The target is a bacterial YCII-related domain-containing protein. Its binding site combines helices rich in methionine and aromatic residues with neighboring strands and loops, where several glycines leave the backbone exposed.

Target sequence: MKKFMVLYMASGAEFEKMMKNSTPEQQKKGMDAWMKWMNDHKKSIVEGGAPLGKTKRVDAKGASNTKNEVGGYSVVQAESHDAAAKLFGKEHPHLQMPGAWVEILEVMPVPGM

The starting design is a 63-residue minibinder: MKTRAEEIREAVDKFKKGFRELAEKTLDENGVTDPAERRFKASPMAQQDSHASKLLASAEDAE

The two are predicted to dock like this:
Amino acid sequence: MKKFMVLYMASGAEFEKMMKNSTPEQQKKGMDAWMKWMNDHKKSIVEGGAPLGKTKRVDAKGASNTKNEVGGYSVVQAESHDAAAKLFGKEHPHLQMPGAWVEILEVMPVPGM
Amino acid sequence: MKTRAEEIREAVDKFKKGFRELAEKTLDENGVTDPAERRFKASPMAQQDSHASKLLASAEDAE
């Protein structure tokens, strides 16, 4: 089994539209879908993850506030990168949101190990 | 009268309150009582709350 970092991405502009236009019924449907997805894939989920908020950038010139489209993460396990991607079908609640996507990064072994 | 940042803050506050109430209801309906399990299952749902906070922070930084 290989581990993969999953980043939950969303366009700020599209999220704003969804936040302002969605109904409590649509929001509940999304939460029910998250519960179902978590239960269906419990063995593939290594860490449920956490929401990710404000971002600071630090480089040689110092620290600054910055932004990116990352709102959260999970850690999953799968036999391959393609198998990891298949965990996120079209029915996934995050992917139902316009302007939303996931990025799935393979956690590589330390070189020389 | 209202700035964009003030408008976004009001919308975000309303969204977060409603979202948190629905998330707790969903966990209760699914019989999730263990605090660690509640946190584990709530974490992916909470990423929408985080996107709302990031939207507000961006609007406030622009002002």

All structures and outcomes here are computed predictions, not measurements, and real binding may differ.

The binder's first helix lies against the target's helices, from Phe15 to Met35. Its second helix meets target Trp34 and Met38, then follows the loops around target Pro51 and Gly71. Each variant carries one mutation and is compared with the baseline, the best design so far.

The predicted effect of Leu55→Phe on binding is negative. Leu55, in the second helix, rests against target Glu16. With phenylalanine there, the binder cannot be placed reliably, so the new contacts are unknown. The rigid ring may fit poorly where leucine sat, and leucine stays.

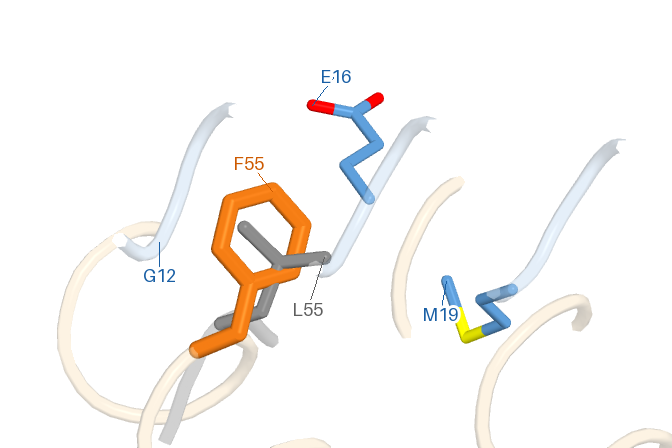
Leu55→Phe, with the old side chain in gray, the new one in orange, and target Gly12, Glu16 and Met19 in blue. Throughout, dashed lines are the polar contacts of just the one model drawn; a bond that most other predictions lack is treated as absent in the text.

The Ile8→Tyr variant is predicted to bind less strongly. Ile8, in the first helix, also touches target Glu16. Tyrosine keeps that contact, adds a hydrogen bond to it and reaches target Lys20. Other contacts shift, and binder Gln47 loses its hydrogen bond to target His94. The local gains apparently do not repay the cost of accommodating the ring.

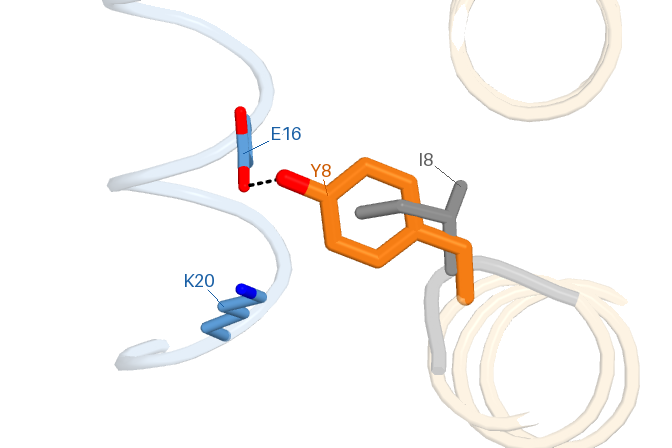
Ile8→Tyr beside target Glu16 and Lys20.

If Lys54→Tyr is tested, it is expected to come out behind the baseline. In the second helix, binder Lys54 hydrogen-bonds to the side chain of target Asn68 and the backbones of Asn68 and Val70. Tyrosine lies along target Lys67, Asn68 and Glu69 but retains only the Asn68 backbone bond, and binder Ser58 loses its bond to Lys67. A flexible amine seems to suit this polar loop better.

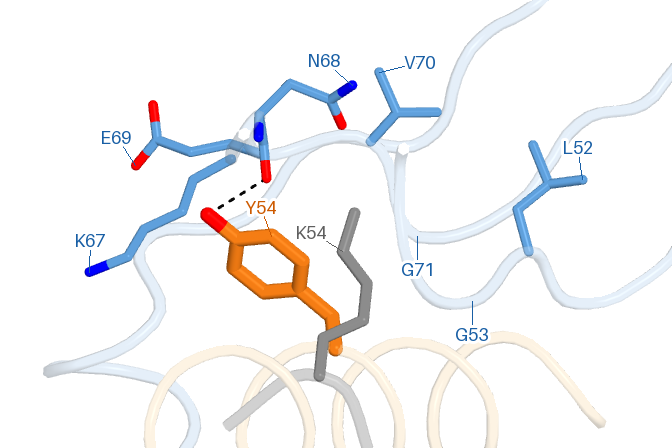
Lys54→Tyr with target Gly53, Lys67, Asn68, Glu69 and Val70.

Where Leu22→Asn is made, the binder's predicted affinity is preserved. Leu22, in the first helix, touches target Pro24, Lys28 and Met31. Asparagine keeps the latter two contacts and hydrogen-bonds to the Pro24 backbone, which may offset the lost hydrophobic surface. A tie leaves the baseline unchanged.

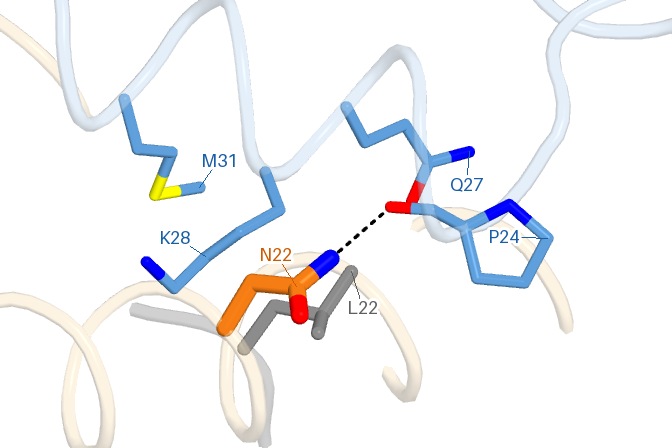
Leu22→Asn among target Pro24, Gln27, Lys28 and Met31.

The computed effect of Thr26→His is negative. Thr26, a turn further along, sits against target Met31 and Met35. The histidine variant yields no dependable bound structure, so contacts cannot explain the loss, although a larger, polar ring might crowd the methionines.

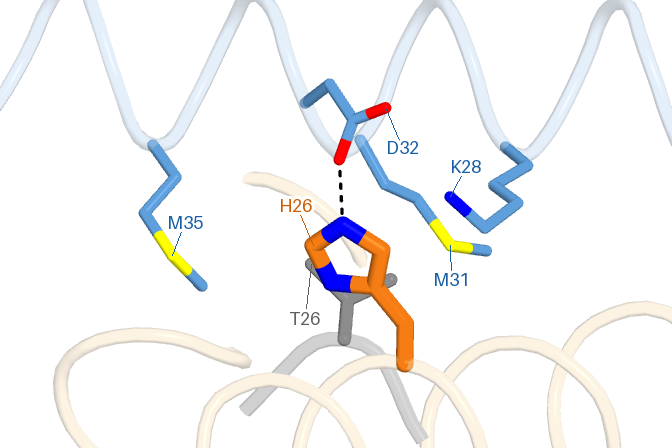
Thr26→His with target Lys28, Met31, Asp32 and Met35.

The Ile8→Glu variant is expected to bind less strongly. It puts an acid where isoleucine touched target Glu16, and its placement on the target is uncertain. Charge repulsion is a plausible cause. Together with the tyrosine result, this suggests that a compact, nonpolar side chain suits position 8.

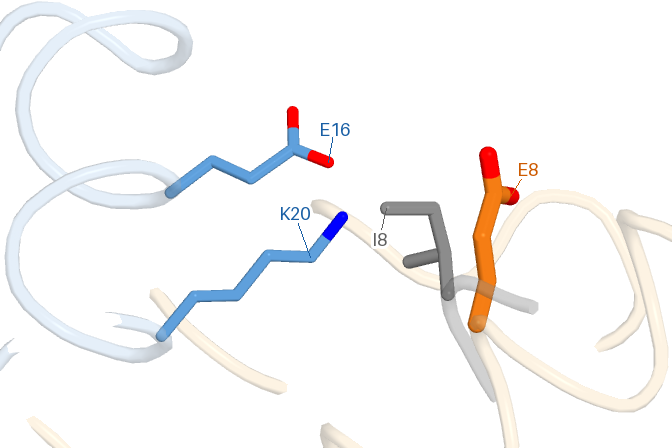
Ile8→Glu beside target Glu16 and Lys20.

If Phe19→Ile is tested, it is predicted to come out level with the baseline. Phe19, in the first helix, leans on target Met31. Isoleucine touches target Gln27 instead, and binder Ala23 also parts from Met31. The aromatic ring appears dispensable, but the mutation is not kept.

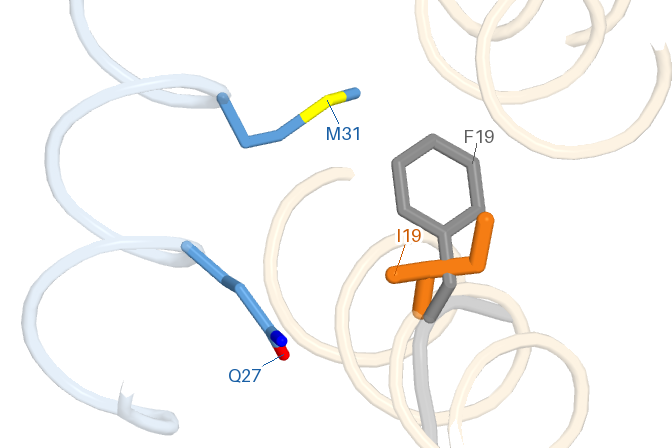
Phe19→Ile with target Gln27 and Met31.

Where Phe15→Asp is made in the binder, modelled affinity slips. This first-helix ring nestles against the target's own Phe15 and Met19. No trustworthy complex emerges with aspartate, whose short, charged side chain is presumably a poor partner for that hydrophobic patch.

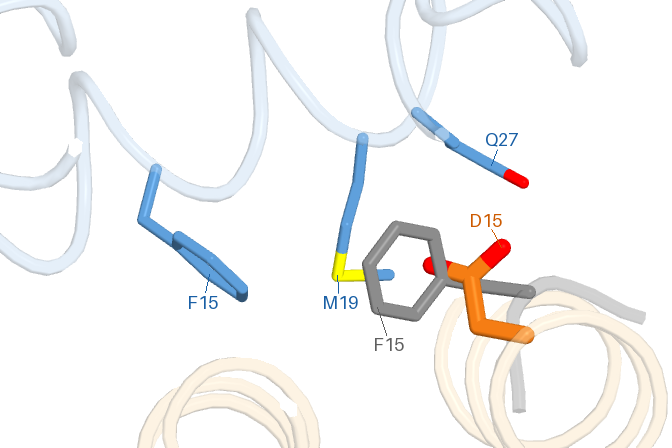
Binder Phe15→Asp with target Phe15, Met19 and Gln27.

The predicted effect of Ala46→Leu is neutral. Ala46, in the second helix, lies against target Pro51, which leucine only grazes despite its size. The extra carbons seem to find little to bury, and alanine remains.

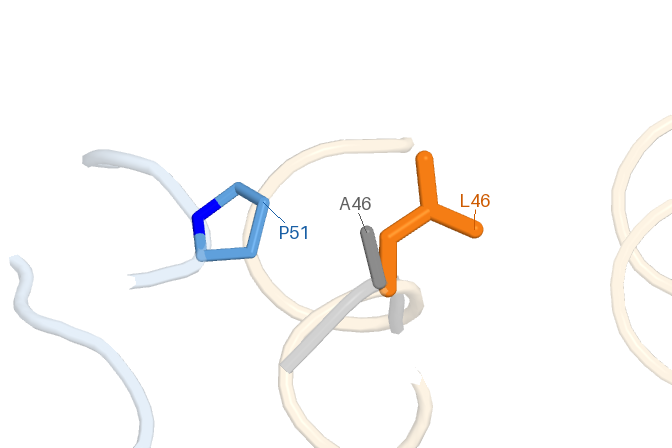
Ala46→Leu beside target Pro51.

The Met45→Trp variant is expected to bind about as strongly as the baseline. Met45 reaches from the second helix to target Met31 and Trp34. Tryptophan keeps both contacts and adds target Met35, while contacts elsewhere are both gained and lost. This hydrophobic surface appears to accept the indole without rewarding it, so methionine stays.

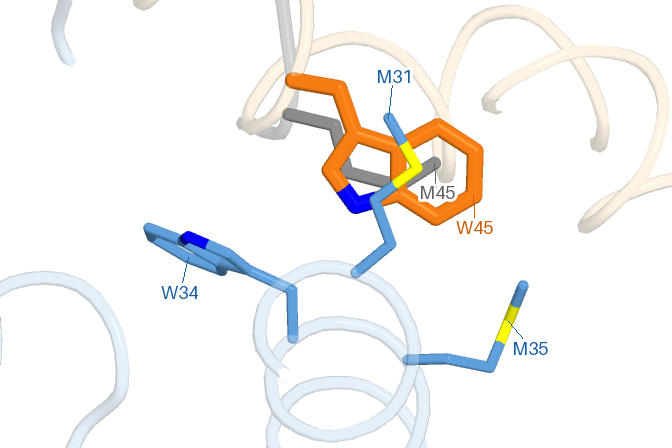
Met45→Trp with target Met31, Trp34 and Met35.

If Pro44→Trp is tested, it should, by prediction, finish level with the baseline. Pro44, in the second helix, touches target Trp34 and Met38. Tryptophan also reaches target Tyr8, Trp37, Ile45, Gly48 and Ser74, and hydrogen-bonds to the Gly48 backbone. However, binder Met45 loses contact with Trp34, and binder Phe40 with Met38. The bulky ring may gain ground at its neighbors' expense, and it is not kept.

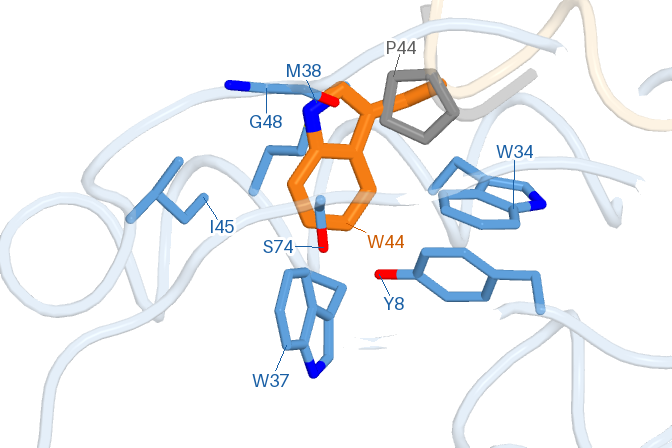
Pro44→Trp among target Tyr8, Trp34, Trp37, Met38, Ile45, Gly48 and Ser74.

Where Ser50→Gly is made, predicted affinity climbs sharply. Ser50, in the second helix, presses on target Pro51 and Gly71 and hydrogen-bonds to the backbones of target Leu52 and Gly71. Glycine gives up those bonds and only brushes the loops, while binder Ser43 and Pro44 gain contact with target Gly48. Glycine usually destabilizes a helix, but removing the side chain here may let the helix settle more closely against the target. This variant becomes the baseline.

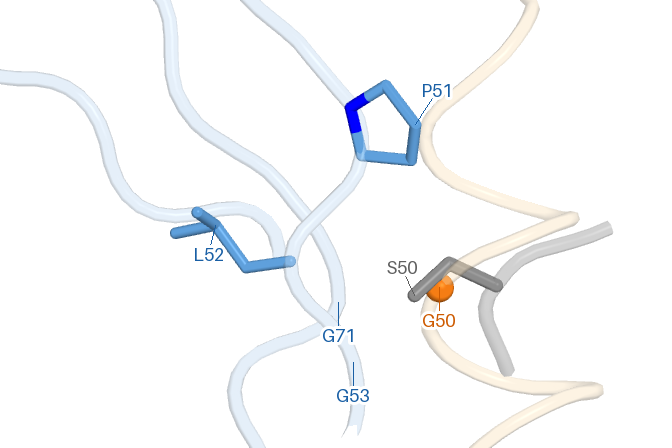
Ser50→Gly with target Pro51, Leu52, Gly53 and Gly71.

The computed effect of Phe19→Gln is positive. Glutamine touches target Met31 just as phenylalanine does, so its own contacts do not explain the gain. Nearby, binder Phe15 now reaches target Gln27, and binder Lys25 meets target Lys28. An unbranched side chain may let the first helix adjust in a way that phenylalanine and isoleucine do not. Gln19 joins Gly50 in the baseline.

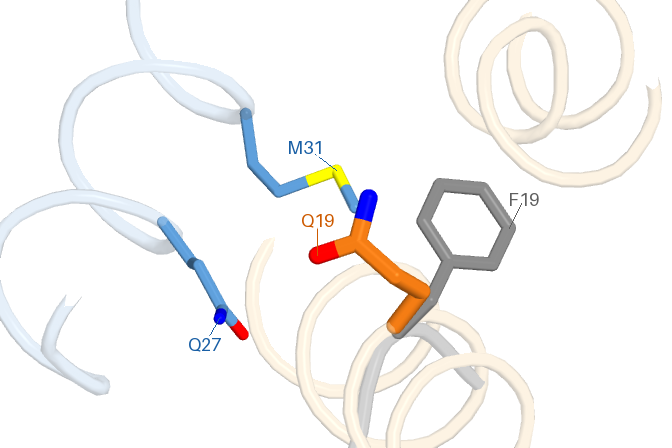
Phe19→Gln with target Gln27 and Met31.

The Pro44→Met variant is predicted to bind more strongly. Methionine retains proline's contacts with target Trp34, Met38 and Gly48 and extends to Trp37 and Ile45. Binder Met45 stays on Trp34 and gains Met38. A flexible chain seems to fill this hydrophobic pocket with less disturbance than tryptophan, though that was tried on an earlier baseline. Replacing proline may also help the helix. Met44 is carried forward.

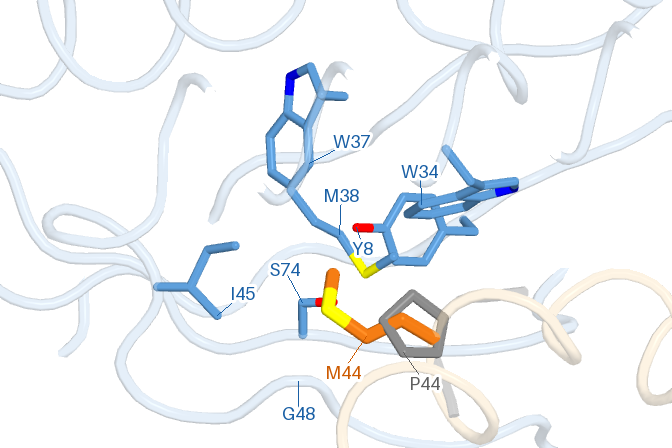
Pro44→Met among target Trp34, Trp37, Met38, Ile45 and Gly48.

If Met45→Tyr is tested, it is expected to fall behind the baseline. Tyrosine touches the same target residues as methionine, namely Met31, Trp34 and Met38, so the local contacts give no clear reason. Since tryptophan was tolerated earlier, size alone is an unlikely cause. The hydroxyl may be poorly suited to this nonpolar patch.

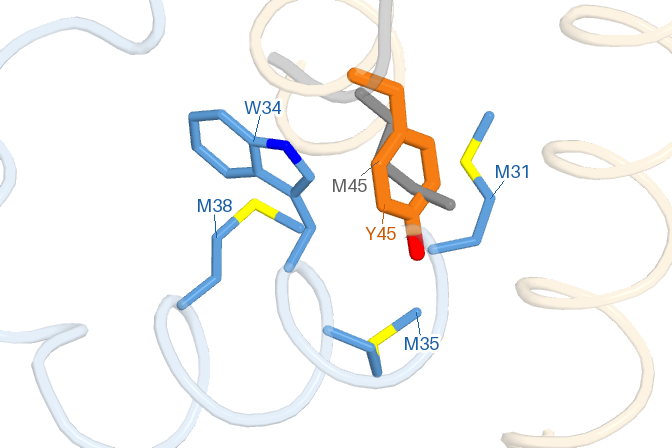
Met45→Tyr with target Met31, Trp34, Met35 and Met38.

Where Gly50→Ile is made, modelled affinity drops steeply. Whereas glycine skims the loops, isoleucine bears on target Ala50, Pro51, Gly71 and Gly72. Binder Gln48 loses target Phe15, binder Asp49 loses Pro51, and binder Lys54 loses its hydrogen bond to the target Gly53 backbone. The branched side chain probably acts as a wedge, consistent with glycine's advantage over even serine.

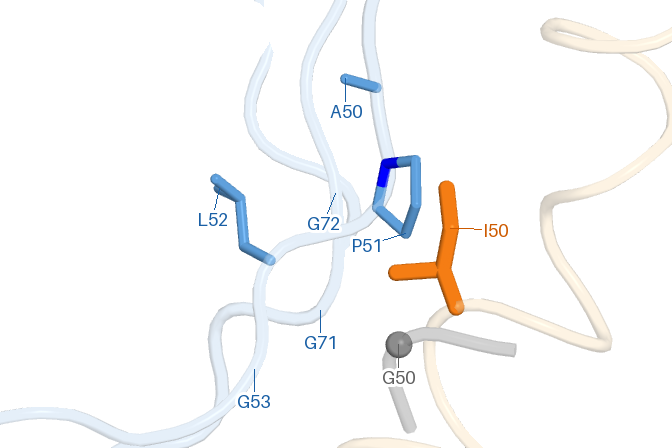
Gly50→Ile with target Ala50, Pro51, Leu52, Gly53, Gly71 and Gly72.

The predicted effect of Glu29→Pro is strongly negative. Glu29, late in the first helix, forms a salt bridge with target Lys28, despite lying near the like charge of target Asp32. Proline makes no consistent contact with the target. Binder Lys25 also loses Lys28, and binder Phe15 loses target Gln27. The missing salt bridge and proline's tendency to distort helices may both contribute, and this variant cannot separate them.

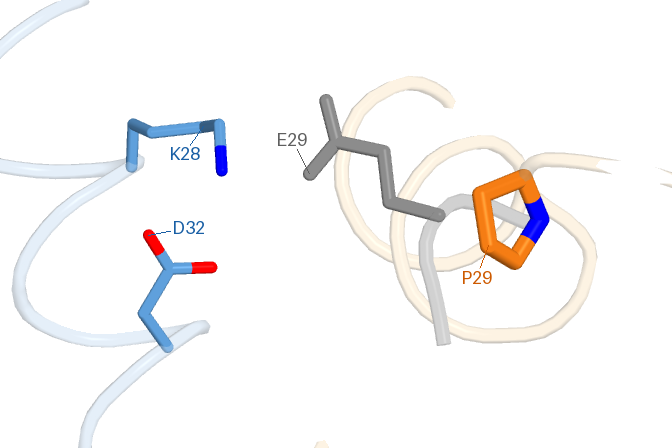
Glu29→Pro beside target Lys28 and Asp32.

The best design combines Phe19→Gln, Pro44→Met and Ser50→Gly. Its interface is modelled with confidence, and its predicted binding is far better than that of the starting design.

Final sequence: MKTRAEEIREAVDKFKKGQRELAEKTLDENGVTDPAERRFKASMMAQQDGHASKLLASAEDAE

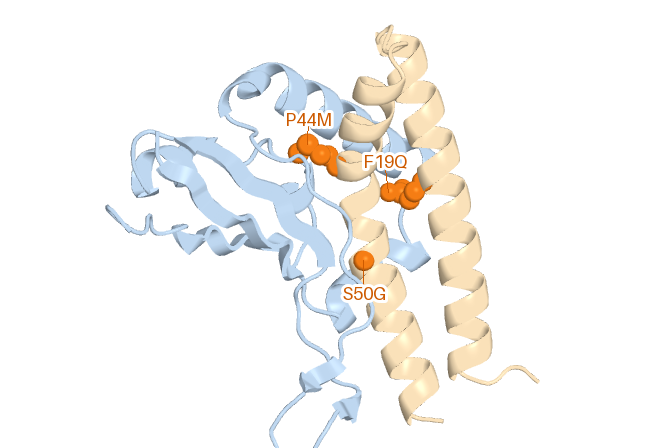
The final complex, with the target in pale blue, the binder in pale orange and the side chains that differ from the start as orange spheres.

Against this target, the predictions favor a second helix with glycine at position 50, where it passes the loops bearing target Pro51 and Gly71, and a flexible hydrophobic side chain at position 44, where methionine reaches target Trp34, Trp37, Met38 and Ile45. Methionine also suits binder position 45, and lysine at 54 supplies hydrogen bonds to the loop around target Asn68.

In the first helix, they favor isoleucine at 8, phenylalanine at 15 against target Phe15 and Met19, glutamine at 19 and threonine at 26 against target Met31, and glutamate at 29 opposite target Lys28. Binder positions 22 and 46 tolerate the replacements tried. The predictions argue most strongly against bulk at 50 and proline at 29, and also against acids at 8 or 15, tyrosine at 8, 45 or 54, histidine at 26 and phenylalanine at 55. A side chain that touches more of the target is not necessarily favored, particularly when its neighbors lose their own contacts.